How does a protein grip a surface where charged side chains sit right beside greasy ones and bare backbone? Carboxylates give up water reluctantly, backbone groups need well-aimed hydrogen bonds, and nonpolar patches need a close fit. That is the problem at this site on CpdA, a cyclic AMP phosphodiesterase from Pseudomonadota, and our binder is a nanobody.

The target: MPGFIQITDAHIVSPGALAYSRSDTAEALRRAVETINAKLPHWGGIDCAIVTGDLTDHGTPEEYAHFLSIMDELALPWLAIPGNHDQRDPMRKALAGASWLPDAGPLHWVRDFGPFSVIGLDTLLEGAHHGMLCDAGMAFLDTTLSAIGDQPAIVATHHPYIHTGIPAMDADNLRNGAGVIARLEAHPGPVRMVSGHVHRAVAGQLGRVTCQISPATCHAVLTDHRAGLDPHLVLEPGAVTLHRWVEQPGAGLVSDVIPTGIFPGPWPFED

The starting nanobody: QVQLVESGGGLVQPGRSLRLSCAASGYTRPIRRMAWYRQAPGKQRELVASIVSKGYTNYADSVKGRFTISRDNGKNTVYLQMNSLKPEDTAVYYCNVNNPQYWGQGTQVTVSS

Predicted structure:
């Protein structure tokens, strides 16, 4: 059964530094890589990882080199889109040689998994916290959805469109995401939208479009619904999300949030 | 400047074996992941097998039990032992070092009865 691992919001900083003076994002990403590598034999049939943005905390060449030094240990090939903490030119330069990487412009791509396709959309508006998909990106989505016919389509963005109830994060979502949702609702096949940005496991529904936010490998954003507050970080366990296609009547993408790290077990369910 | 030199390809009969090797040099980052990919005519390049510095391996389902990836860290060399070859294994095989960066020029493997 084909599938992918969603890795998101690694927020890698300079070697030896902590994000916000307390989050060891590099160690968190190393832990995620170790978890994936150790569990790959248990999952079978995983084609790649997809990194849904915020690879780095500041988008510097040093941070991309640091990110790569950790990801080079991942046993899976991977693709990426940028997040609001990334910068396109340093990211493109660091990833030079990747077959999926466009030579110029936004980092949009499509990956065919057989039973479904994943469409990576670059929602980065450099200098802003919120996301936007430019007209060329909307056209890319139109062309790609037409080309895949009635095949299931998964759109991956850094910025989600659903509201989480965390006002500061919702204010900085994909501000023109209504256009993406409208296109997905018009698609003749099954649709999903997967995203990062919020550093929490959140699921919602917009019409027939299932929207899912994956937790980060590093720190979480505190779930706080009070208005007028800045967001706060909490050192909850990091995670990755396993997405795989289930072959049965009404087939669809199944998503499983995998906490990263070493935990006691596994043991059989026996007395 | 990174160079990847593949060798060991060729024409073989079904059921036979080949051993591919790839030596990496000039790499400026530590070599962590080494992998083999293949591309048949008209098809996308696909992962065959990978091995990381800590010894974790990953195999395509189509080659599990027949192919074995190994590495010699002292020589920065990765090997692919390909047993029980089938006509559908016919492809150009590419060496890859670290994600997503560097590719060899490829070596042709042809399995023909």
């Amino acid at each position: 059964m084909p599938g992918f691992i969603q890795i998101t919001d690694a927020h890698i900083v300079s070697p030896g530094a902590l994000a916000y003076s307390r989050s060891d994002t590099a160690e968190a990403l190393r832990r995620a890589v170790e978890t994936i590598n150790a569990k790959l034999p248990h999952w079978g049939g995983i084609d790649c990882a997809i990194v849904t943005g915020d690879l780095t905390d500041h988008g510097t060449p040093e941070e991309y080199a640091h990110f790569l030094s950790i990801m080079d240990e991942l046993a899976l090939p991977w693709l990426a889109i940028p997040g609001n903490h990334d910068q396109r030119d340093p990211m493109r330069k660091a990833l030079a040689g990747a077959s999926w990487l466009p030579d110029a412009g936004p980092l949009h791509w499509v990956r065919d998994f057989g039973p479904f396709s994943v469409i990576g959309l670059d929602t980065l508006l450099e200098g802003a916290h919120h996301g936007m998909l430019c007209d060329a990106g909307m056209a890319f989505l139109d062309t790609t959805l037409s080309a895949i016919g009635d095949q299931p389509a998964i759109v991956a963005t850094h910025h989600p469109y659903i509201h989480t109830g965390i006002p500061a994060m919702d204010a900085d979502n994909l501000r023109n995401g209504a256009g993406v949702i409208a296109r997905l609702e018009a698609h003749p096949g099954p649709v999903r939208m997967v995203s990062g940005h919020v550093h929490r496991a959140v699921a919602g529904q917009l019409g027939r479009v299932t929207c899912q936010i994956s937790p980060a490998t590093c720190h979480a954003v505190l779930t706080d619904h009070r208005a007028g507050l800045d967001p706060h970080l909490v050192l909850e366990p990091g995670a990755v999300t396993l997405h795989r296609w289930v072959e049965q009547p009404g087939a669809g993408l199944v998503s499983d949030v995998i906490p990263t790290g070493i935990f006691p077990g596994p043991w059989p369910f026996e007395d | 400047q990174v160079q990847l030199v593949e060798s060991g390809g060729g024409l073989v009969q079904p059921g036979r074996s080949l051993r591919l090797s790839c030596a990496a040099s000039g790499y400026t980052r530590p070599i962590r992941r080494m992998a083999w990919y293949r591309q048949a005519p008209g098809k996308q390049r696909e992962l065959v097998a990978s091995i990381v510095s800590k010894g974790y391996t990953n195999y395509a389902d189509s080659v599990k039990g027949r192919f074995t990836i190994s590495r010699d860290n002292g020589k920065n060399t990765v090997y692919l032992q390909m047993n029980s070859l089938k006509p559908e294994d016919t492809a150009v095989y590419y060496c890859n070092v670290n994600n997503p960066q560097y590719w060899g020029q490829g070596t042709q493997v042809t399995v023909s009865s």

All the structures are computed, and every judgment about binding is a prediction from a modelled interface. Numbering runs sequentially along each chain, rather than by an antibody scheme.

At the start, the binder's CDR1 faces the target's helical Asp72 and Glu73 and the loop just after them. CDR2 stretches from there to Glu34 on another helix, while CDR3 reaches from Asp72 toward Ala94 and Ala98. Each candidate carries swaps in the binder and is compared with the best design so far.

## Candidate 1: Arg32Tyr+Pro100Leu

The predicted effect of Arg32Tyr+Pro100Leu is that binding gets much weaker. In CDR1, Arg32 forms a salt bridge with the target's Glu73, and in CDR3, Pro100 rests against the target's Leu95 and Ala98. With a charge and a rigid ring both gone, no reliable complex emerges, and we cannot yet say which matters.

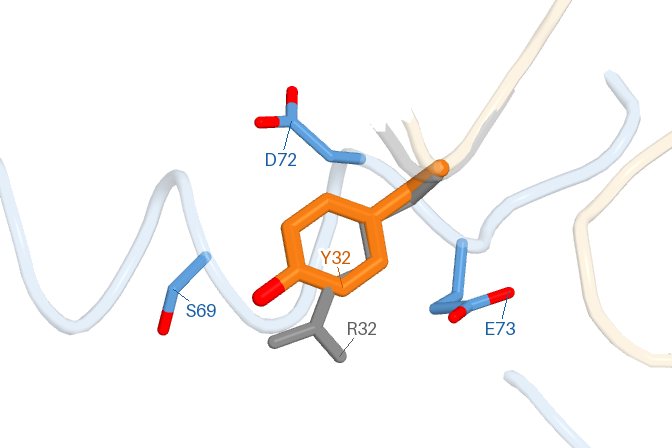
Arg32Tyr by the target's Ser69, Asp72 and Glu73, with the old side chain gray, the new one orange and target residues blue. In every panel, a dashed line is a polar contact in that particular model; only those that persist from model to model count as bonds in the text.

## Candidate 2: Asn98His

The Asn98His variant is predicted to be a far weaker binder than the best design so far. Asn98, in CDR3, hydrogen-bonds to the target's Asp72. Histidine could do so too, yet the binder's position becomes uncertain. Perhaps the larger ring fits poorly among these particular neighbours.

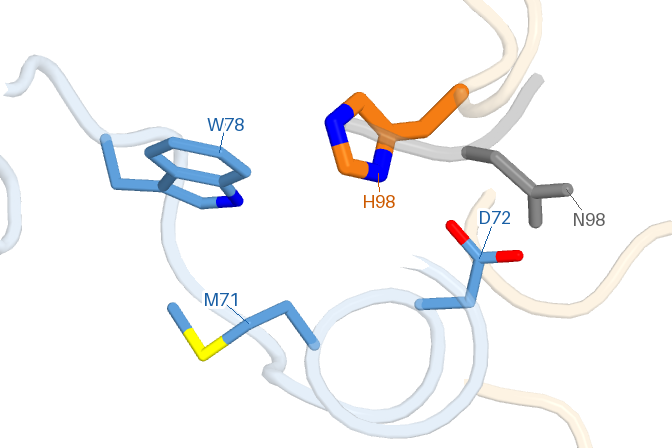
Asn98His beside the target's Met71, Asp72 and Trp78.

## Candidate 3: Lys54Met

The predicted verdict on Lys54Met is that binding worsens sharply. Lys54, in CDR2, pairs with the target's Glu34. Methionine has similar reach but no charge, and no convincing binding arrangement remains, which suggests that this acidic spot prefers a cation.

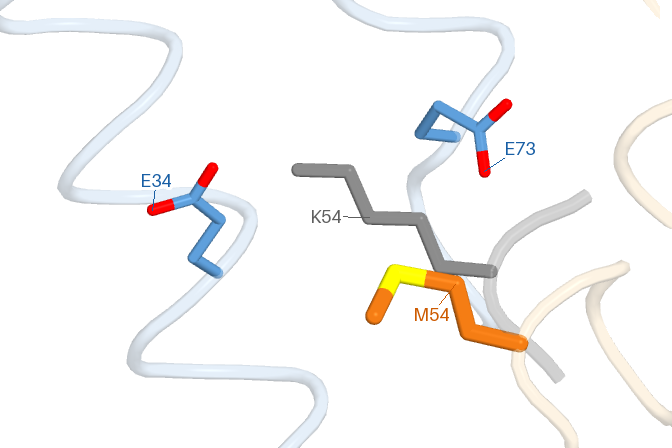
Lys54Met near the target's Glu34 and Glu73.

## Candidate 4: Asn98Gln

Incorporating Asn98Gln is expected to reduce affinity. The amide survives, one carbon farther out, but it only grazes the target's Asp72 and Pro77. Binder Asp61 gains a hydrogen bond to the Gly45 backbone, while Arg33 and Asn99 lose theirs to the backbone of Asp72 and Leu76. The right group at the wrong reach may unsettle its neighbours.

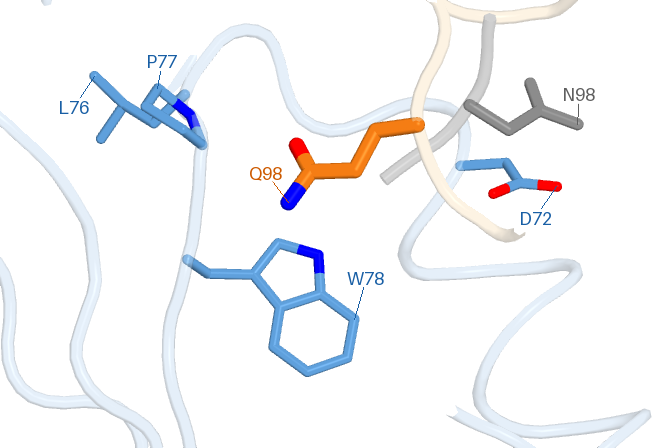
Asn98Gln with the target's Asp72, Leu76, Pro77 and Trp78.

## Candidate 5: Arg32Tyr

The Arg32Tyr swap, now alone, seems to hurt predicted binding badly. Again the complex cannot be placed with confidence, so tyrosine is enough to account for the first candidate's result. A bulky, neutral ring is probably a poor substitute for a flexible cation against the target's Asp72 and Glu73.

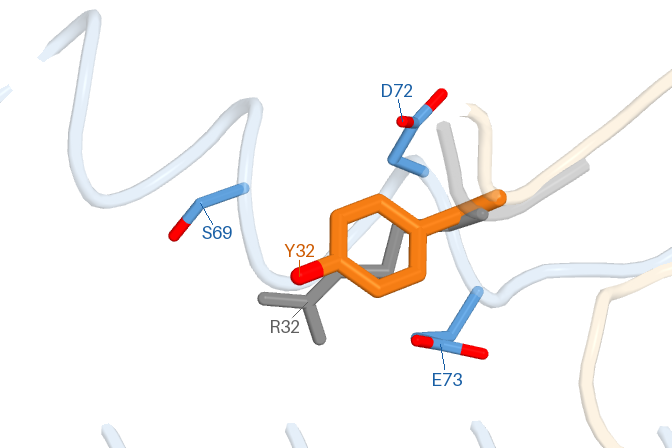
Arg32Tyr facing the target's Ser69, Asp72 and Glu73.

## Candidate 6: Arg32Asn+Ser53Ile

Where Arg32Asn+Ser53Ile is made, predicted affinity drops steeply. Both original residues engage the target's Glu73, Arg32 by a salt bridge and CDR2's Ser53 by a hydrogen bond. Asparagine is short and neutral, and isoleucine has no hydroxyl. No dependable complex appears, plausibly because the carboxylate loses its partners, though we cannot divide the blame.

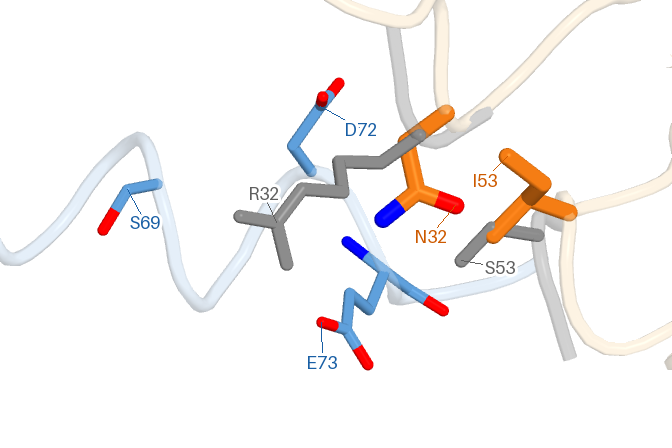
Arg32Asn+Ser53Ile around the target's Ser69, Asp72 and Glu73.

## Candidate 7: Arg32Lys+Arg33Asn

The predicted effect of Arg32Lys+Arg33Asn is that binding gets stronger. Lys32 still lies along the target's Asp72 and Glu73, but exchanges the salt bridge for a hydrogen bond to the Ser69 backbone. Asn33 keeps arginine's bond to the Leu74 backbone and gives up its other contacts.

Meanwhile, binder Tyr37 meets the target's Pro77, and Asn58 bonds to the Ala75 backbone. Slimmer side chains may let the binder settle closer, though neither swap can claim the credit alone. We carry both forward.

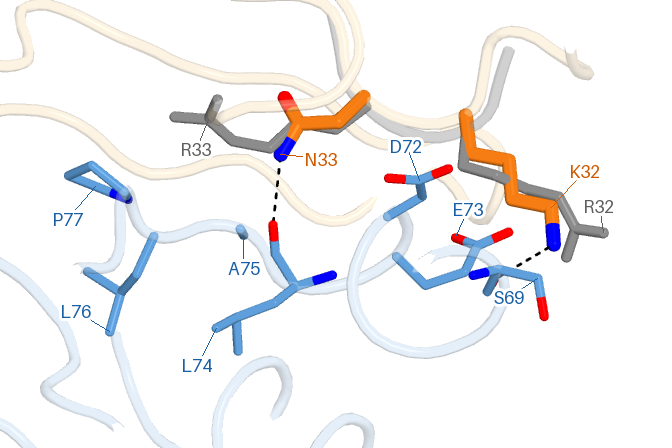
Arg32Lys+Arg33Asn along the target's Ser69 and its stretch from Asp72 to Pro77.

## Candidate 8: Arg29His+Lys54Asn

The Arg29His+Lys54Asn variant is expected to be a much weaker binder than the best design so far. Arg29, in CDR1, lies against the target's Leu68 and pairs with Asp72, whereas histidine holds no lasting contact. Position 54 only brushes Glu34 and Glu73, before and after. Lys32 gains a salt bridge to Glu73, but binder Ser53 and Asn98 lose their hydrogen bonds. Removing positive charge beside these acids is a plausible cause.

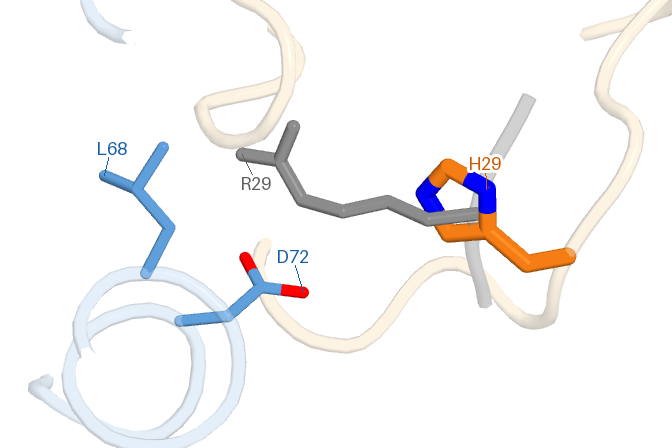
Arg29His by the target's Leu68 and Asp72.

## Candidate 9: Tyr56Asn+Asn99Thr

For Tyr56Asn+Asn99Thr, the computed verdict is a large loss of binding. CDR2's Tyr56 hydrogen-bonds to the target's Glu34 and spreads over Asn37 and Ala38, while CDR3's Asn99 touches Pro77. The variant finds no trustworthy fit. Asparagine is probably too small to replace the ring, but threonine may also contribute.

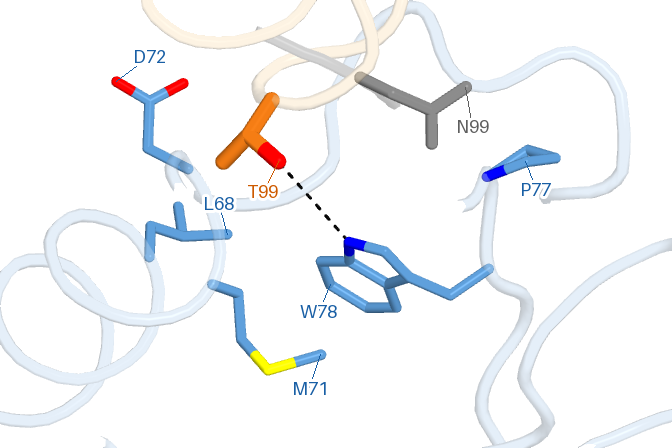
Asn99Thr among the target's Leu68, Met71, Asp72, Pro77 and Trp78.

## Candidate 10: Lys32Arg+Gln101Asp

Incorporating Lys32Arg+Gln101Asp should, by prediction, greatly reduce affinity. Lys32 bonds to the target's Ser69 backbone, and CDR3's Gln101 to that of Ala94. Afterward the binding geometry is unresolved. Arginine was tolerated in the starting design, so we might suspect aspartate, which cannot donate a hydrogen bond to a carbonyl, but the pair is not separated.

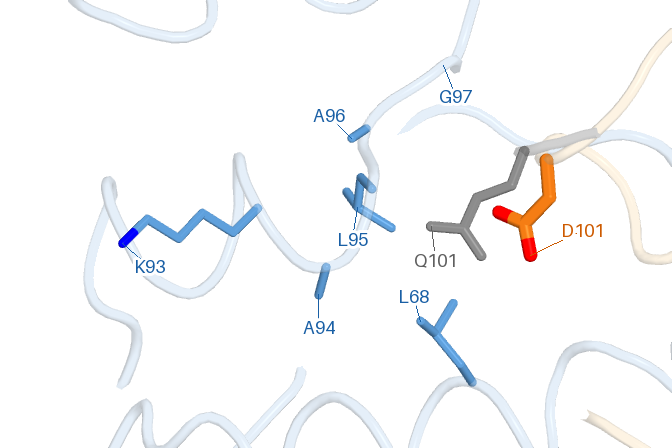
Gln101Asp near the target's Leu68 and Lys93 through Gly97.

## Candidate 11: Asn98His

The Asn98His swap, made on the current design, seems to help predicted binding. Histidine keeps the hydrogen bond to the target's Asp72. The backbones of binder Lys32 and Asn99 now bond to that aspartate too, and Asn33 moves against it, although Arg29 loses its hold on Asp72 and Leu68.

This very swap fared badly in candidate 2. The only sequence difference is Lys32 and Asn33, so we can infer that they make the site receptive to the ring. His98 stays.

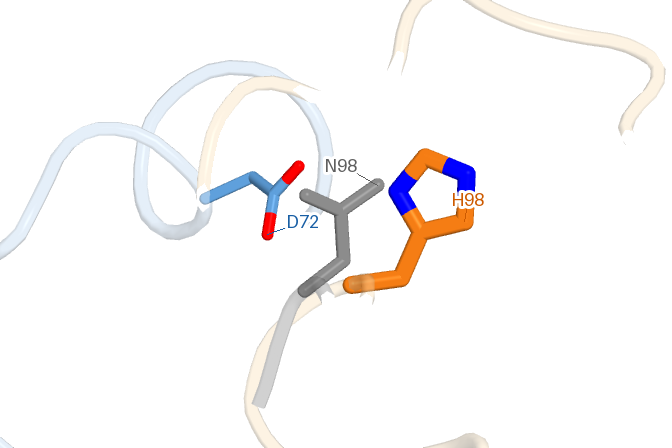
Asn98His at the target's Asp72.

## Candidate 12: Arg29Gln

With Arg29Gln, modelled affinity falls a long way. Arg29 now only skims the target's Leu68, Ser69 and Asp72, and glutamine makes no steady contact. Binder Asn99 shifts toward Leu68, and the hydrogen bonds from Lys32, His98 and Asn99 to Asp72 all disappear. Even a loosely placed cation may help organize this acidic patch.

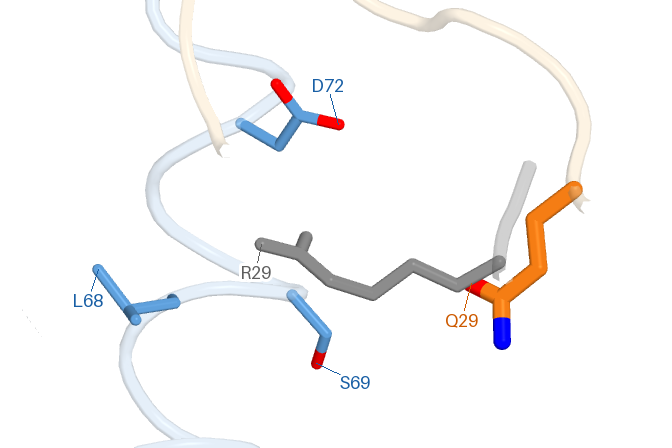
Arg29Gln near the target's Leu68, Ser69 and Asp72.

## Candidate 13: Gln101Arg

The expected effect of Gln101Arg is that binding gets far weaker. Glutamine hydrogen-bonds to the target's backbone at Ala94 and Ala96, whereas arginine merely grazes Gly97 and Ala98. The same network around Asp72 comes apart, suggesting that a longer side chain here displaces CDR3.

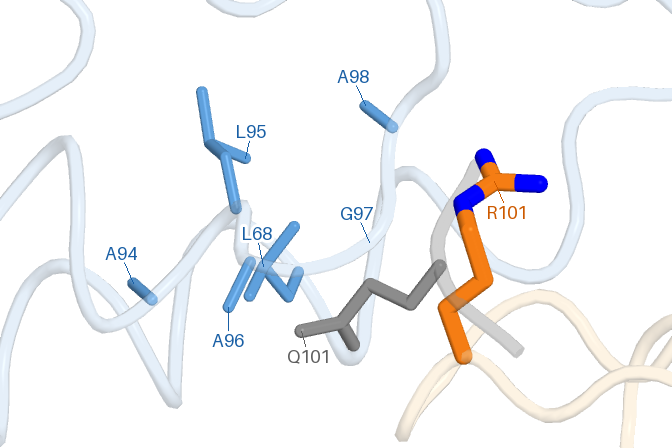
Gln101Arg with the target's Leu68 and Ala94 through Ala98.

## Candidate 14: Pro100Leu

The Pro100Leu variant is predicted to be a stronger binder than the best design so far. Proline sits against the target's Trp78 and Ala98, and leucine lies against Gly97 instead. Binder Arg29 recovers Leu68 and its salt bridge to Asp72, and Asn99 meets Pro77, while Lys32 and His98 lose their hydrogen bonds to Asp72.

Freeing the backbone from proline may let CDR3 reseat, though the contacts alone do not show why this trade pays. We keep Leu100, whose effect could not be seen alongside Tyr32 in candidate 1.

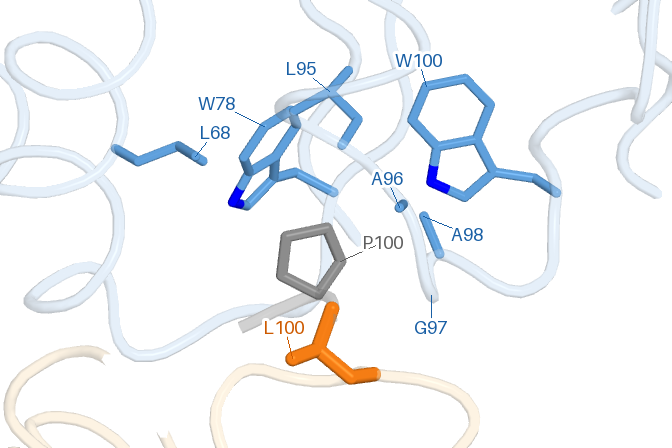
Pro100Leu among the target's Leu68, Trp78, Leu95 through Ala98, and Trp100.

## Candidate 15: Gln101Arg

The predicted verdict on Gln101Arg, this time beside Leu100, is that binding worsens. Gln101 makes a backbone-to-backbone hydrogen bond with the target's Gly97 and touches Ser99. Arginine bonds to the Ala96 backbone instead. Binder Asn99 gains Trp78, but His98 leaves Asp72, Leu100 leaves Gly97 and Leu47 leaves Pro77. Once more, arginine appears to shift the loop.

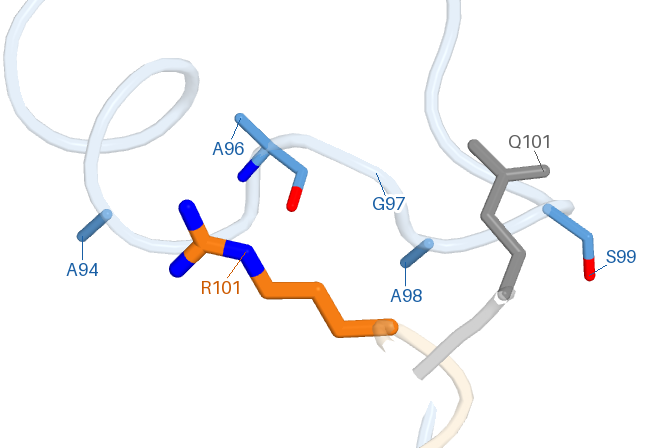
Gln101Arg beside the target's Ala94 and Ala96 through Ser99.

## Candidate 16: Lys32Ser

Incorporating Lys32Ser is predicted to reduce affinity. Serine still touches the target's Asp72 and Glu73, and even hydrogen-bonds to Glu73, but the bond to the Ser69 backbone goes. Binder Asn33 and Asn99 gain backbone bonds, while Lys54 and His98 lose contact with Glu73 and Asp72. The new bonds apparently cannot replace lysine's reach and charge.

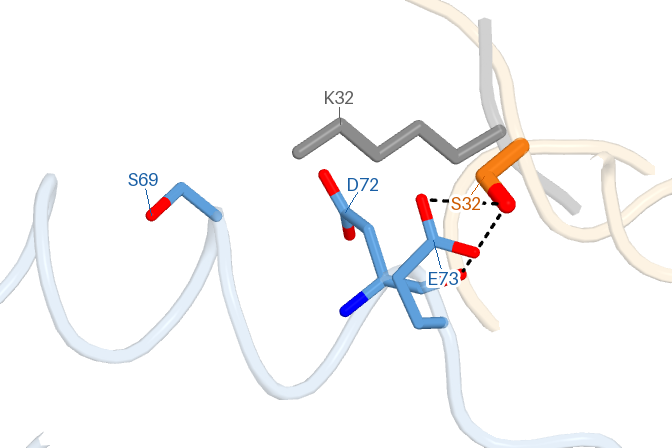
Lys32Ser against the target's Ser69, Asp72 and Glu73.

## What the target wants

The best design overall is candidate 14, carrying Arg32Lys+Arg33Asn+Asn98His+Pro100Leu. It is predicted to bind far better than the start, with a confidently modelled interface.

Its sequence: QVQLVESGGGLVQPGRSLRLSCAASGYTRPIKNMAWYRQAPGKQRELVASIVSKGYTNYADSVKGRFTISRDNGKNTVYLQMNSLKPEDTAVYYCNVHNLQYWGQGTQVTVSS

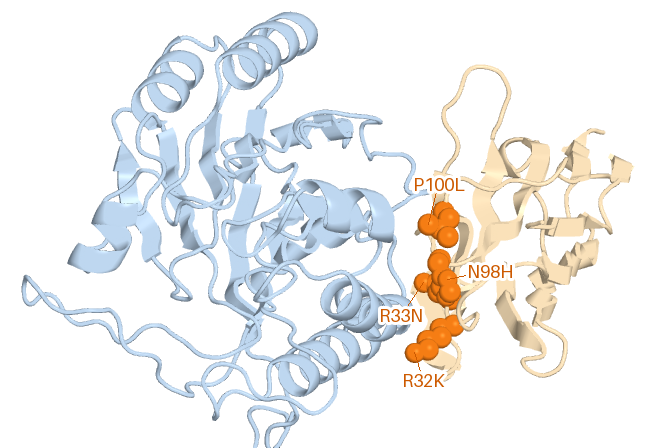
The whole final complex, with the target pale blue, the binder pale orange and side chains that differ from the start as orange spheres.

The predictions favor long cations around the target's acids: Arg29 at Asp72, Lys32 along Asp72 and Glu73, and Lys54 at Glu34. Every candidate that removes one of those charges fares worse. Ser53's hydroxyl at Glu73 and Tyr56's ring at Glu34 complete this face, though they are tested only in pairs.

Along the target's loop from Leu74 to Pro77, the favored design offers small polar side chains to the backbone, namely Asn33, Ser50 and Asn58, with Leu47 and Asn99 against Pro77. In CDR3, the predictions favor histidine at 98 provided Lys32 and Asn33 are present, leucine at 100, and glutamine at 101 beside the target's Gly97.

They argue against tyrosine or serine at 32, glutamine at 29 or 98, methionine at 54 and arginine at 101. Positive charge seems to pay where it faces this target's acids, and elsewhere the predictions favor a close fit to its backbone.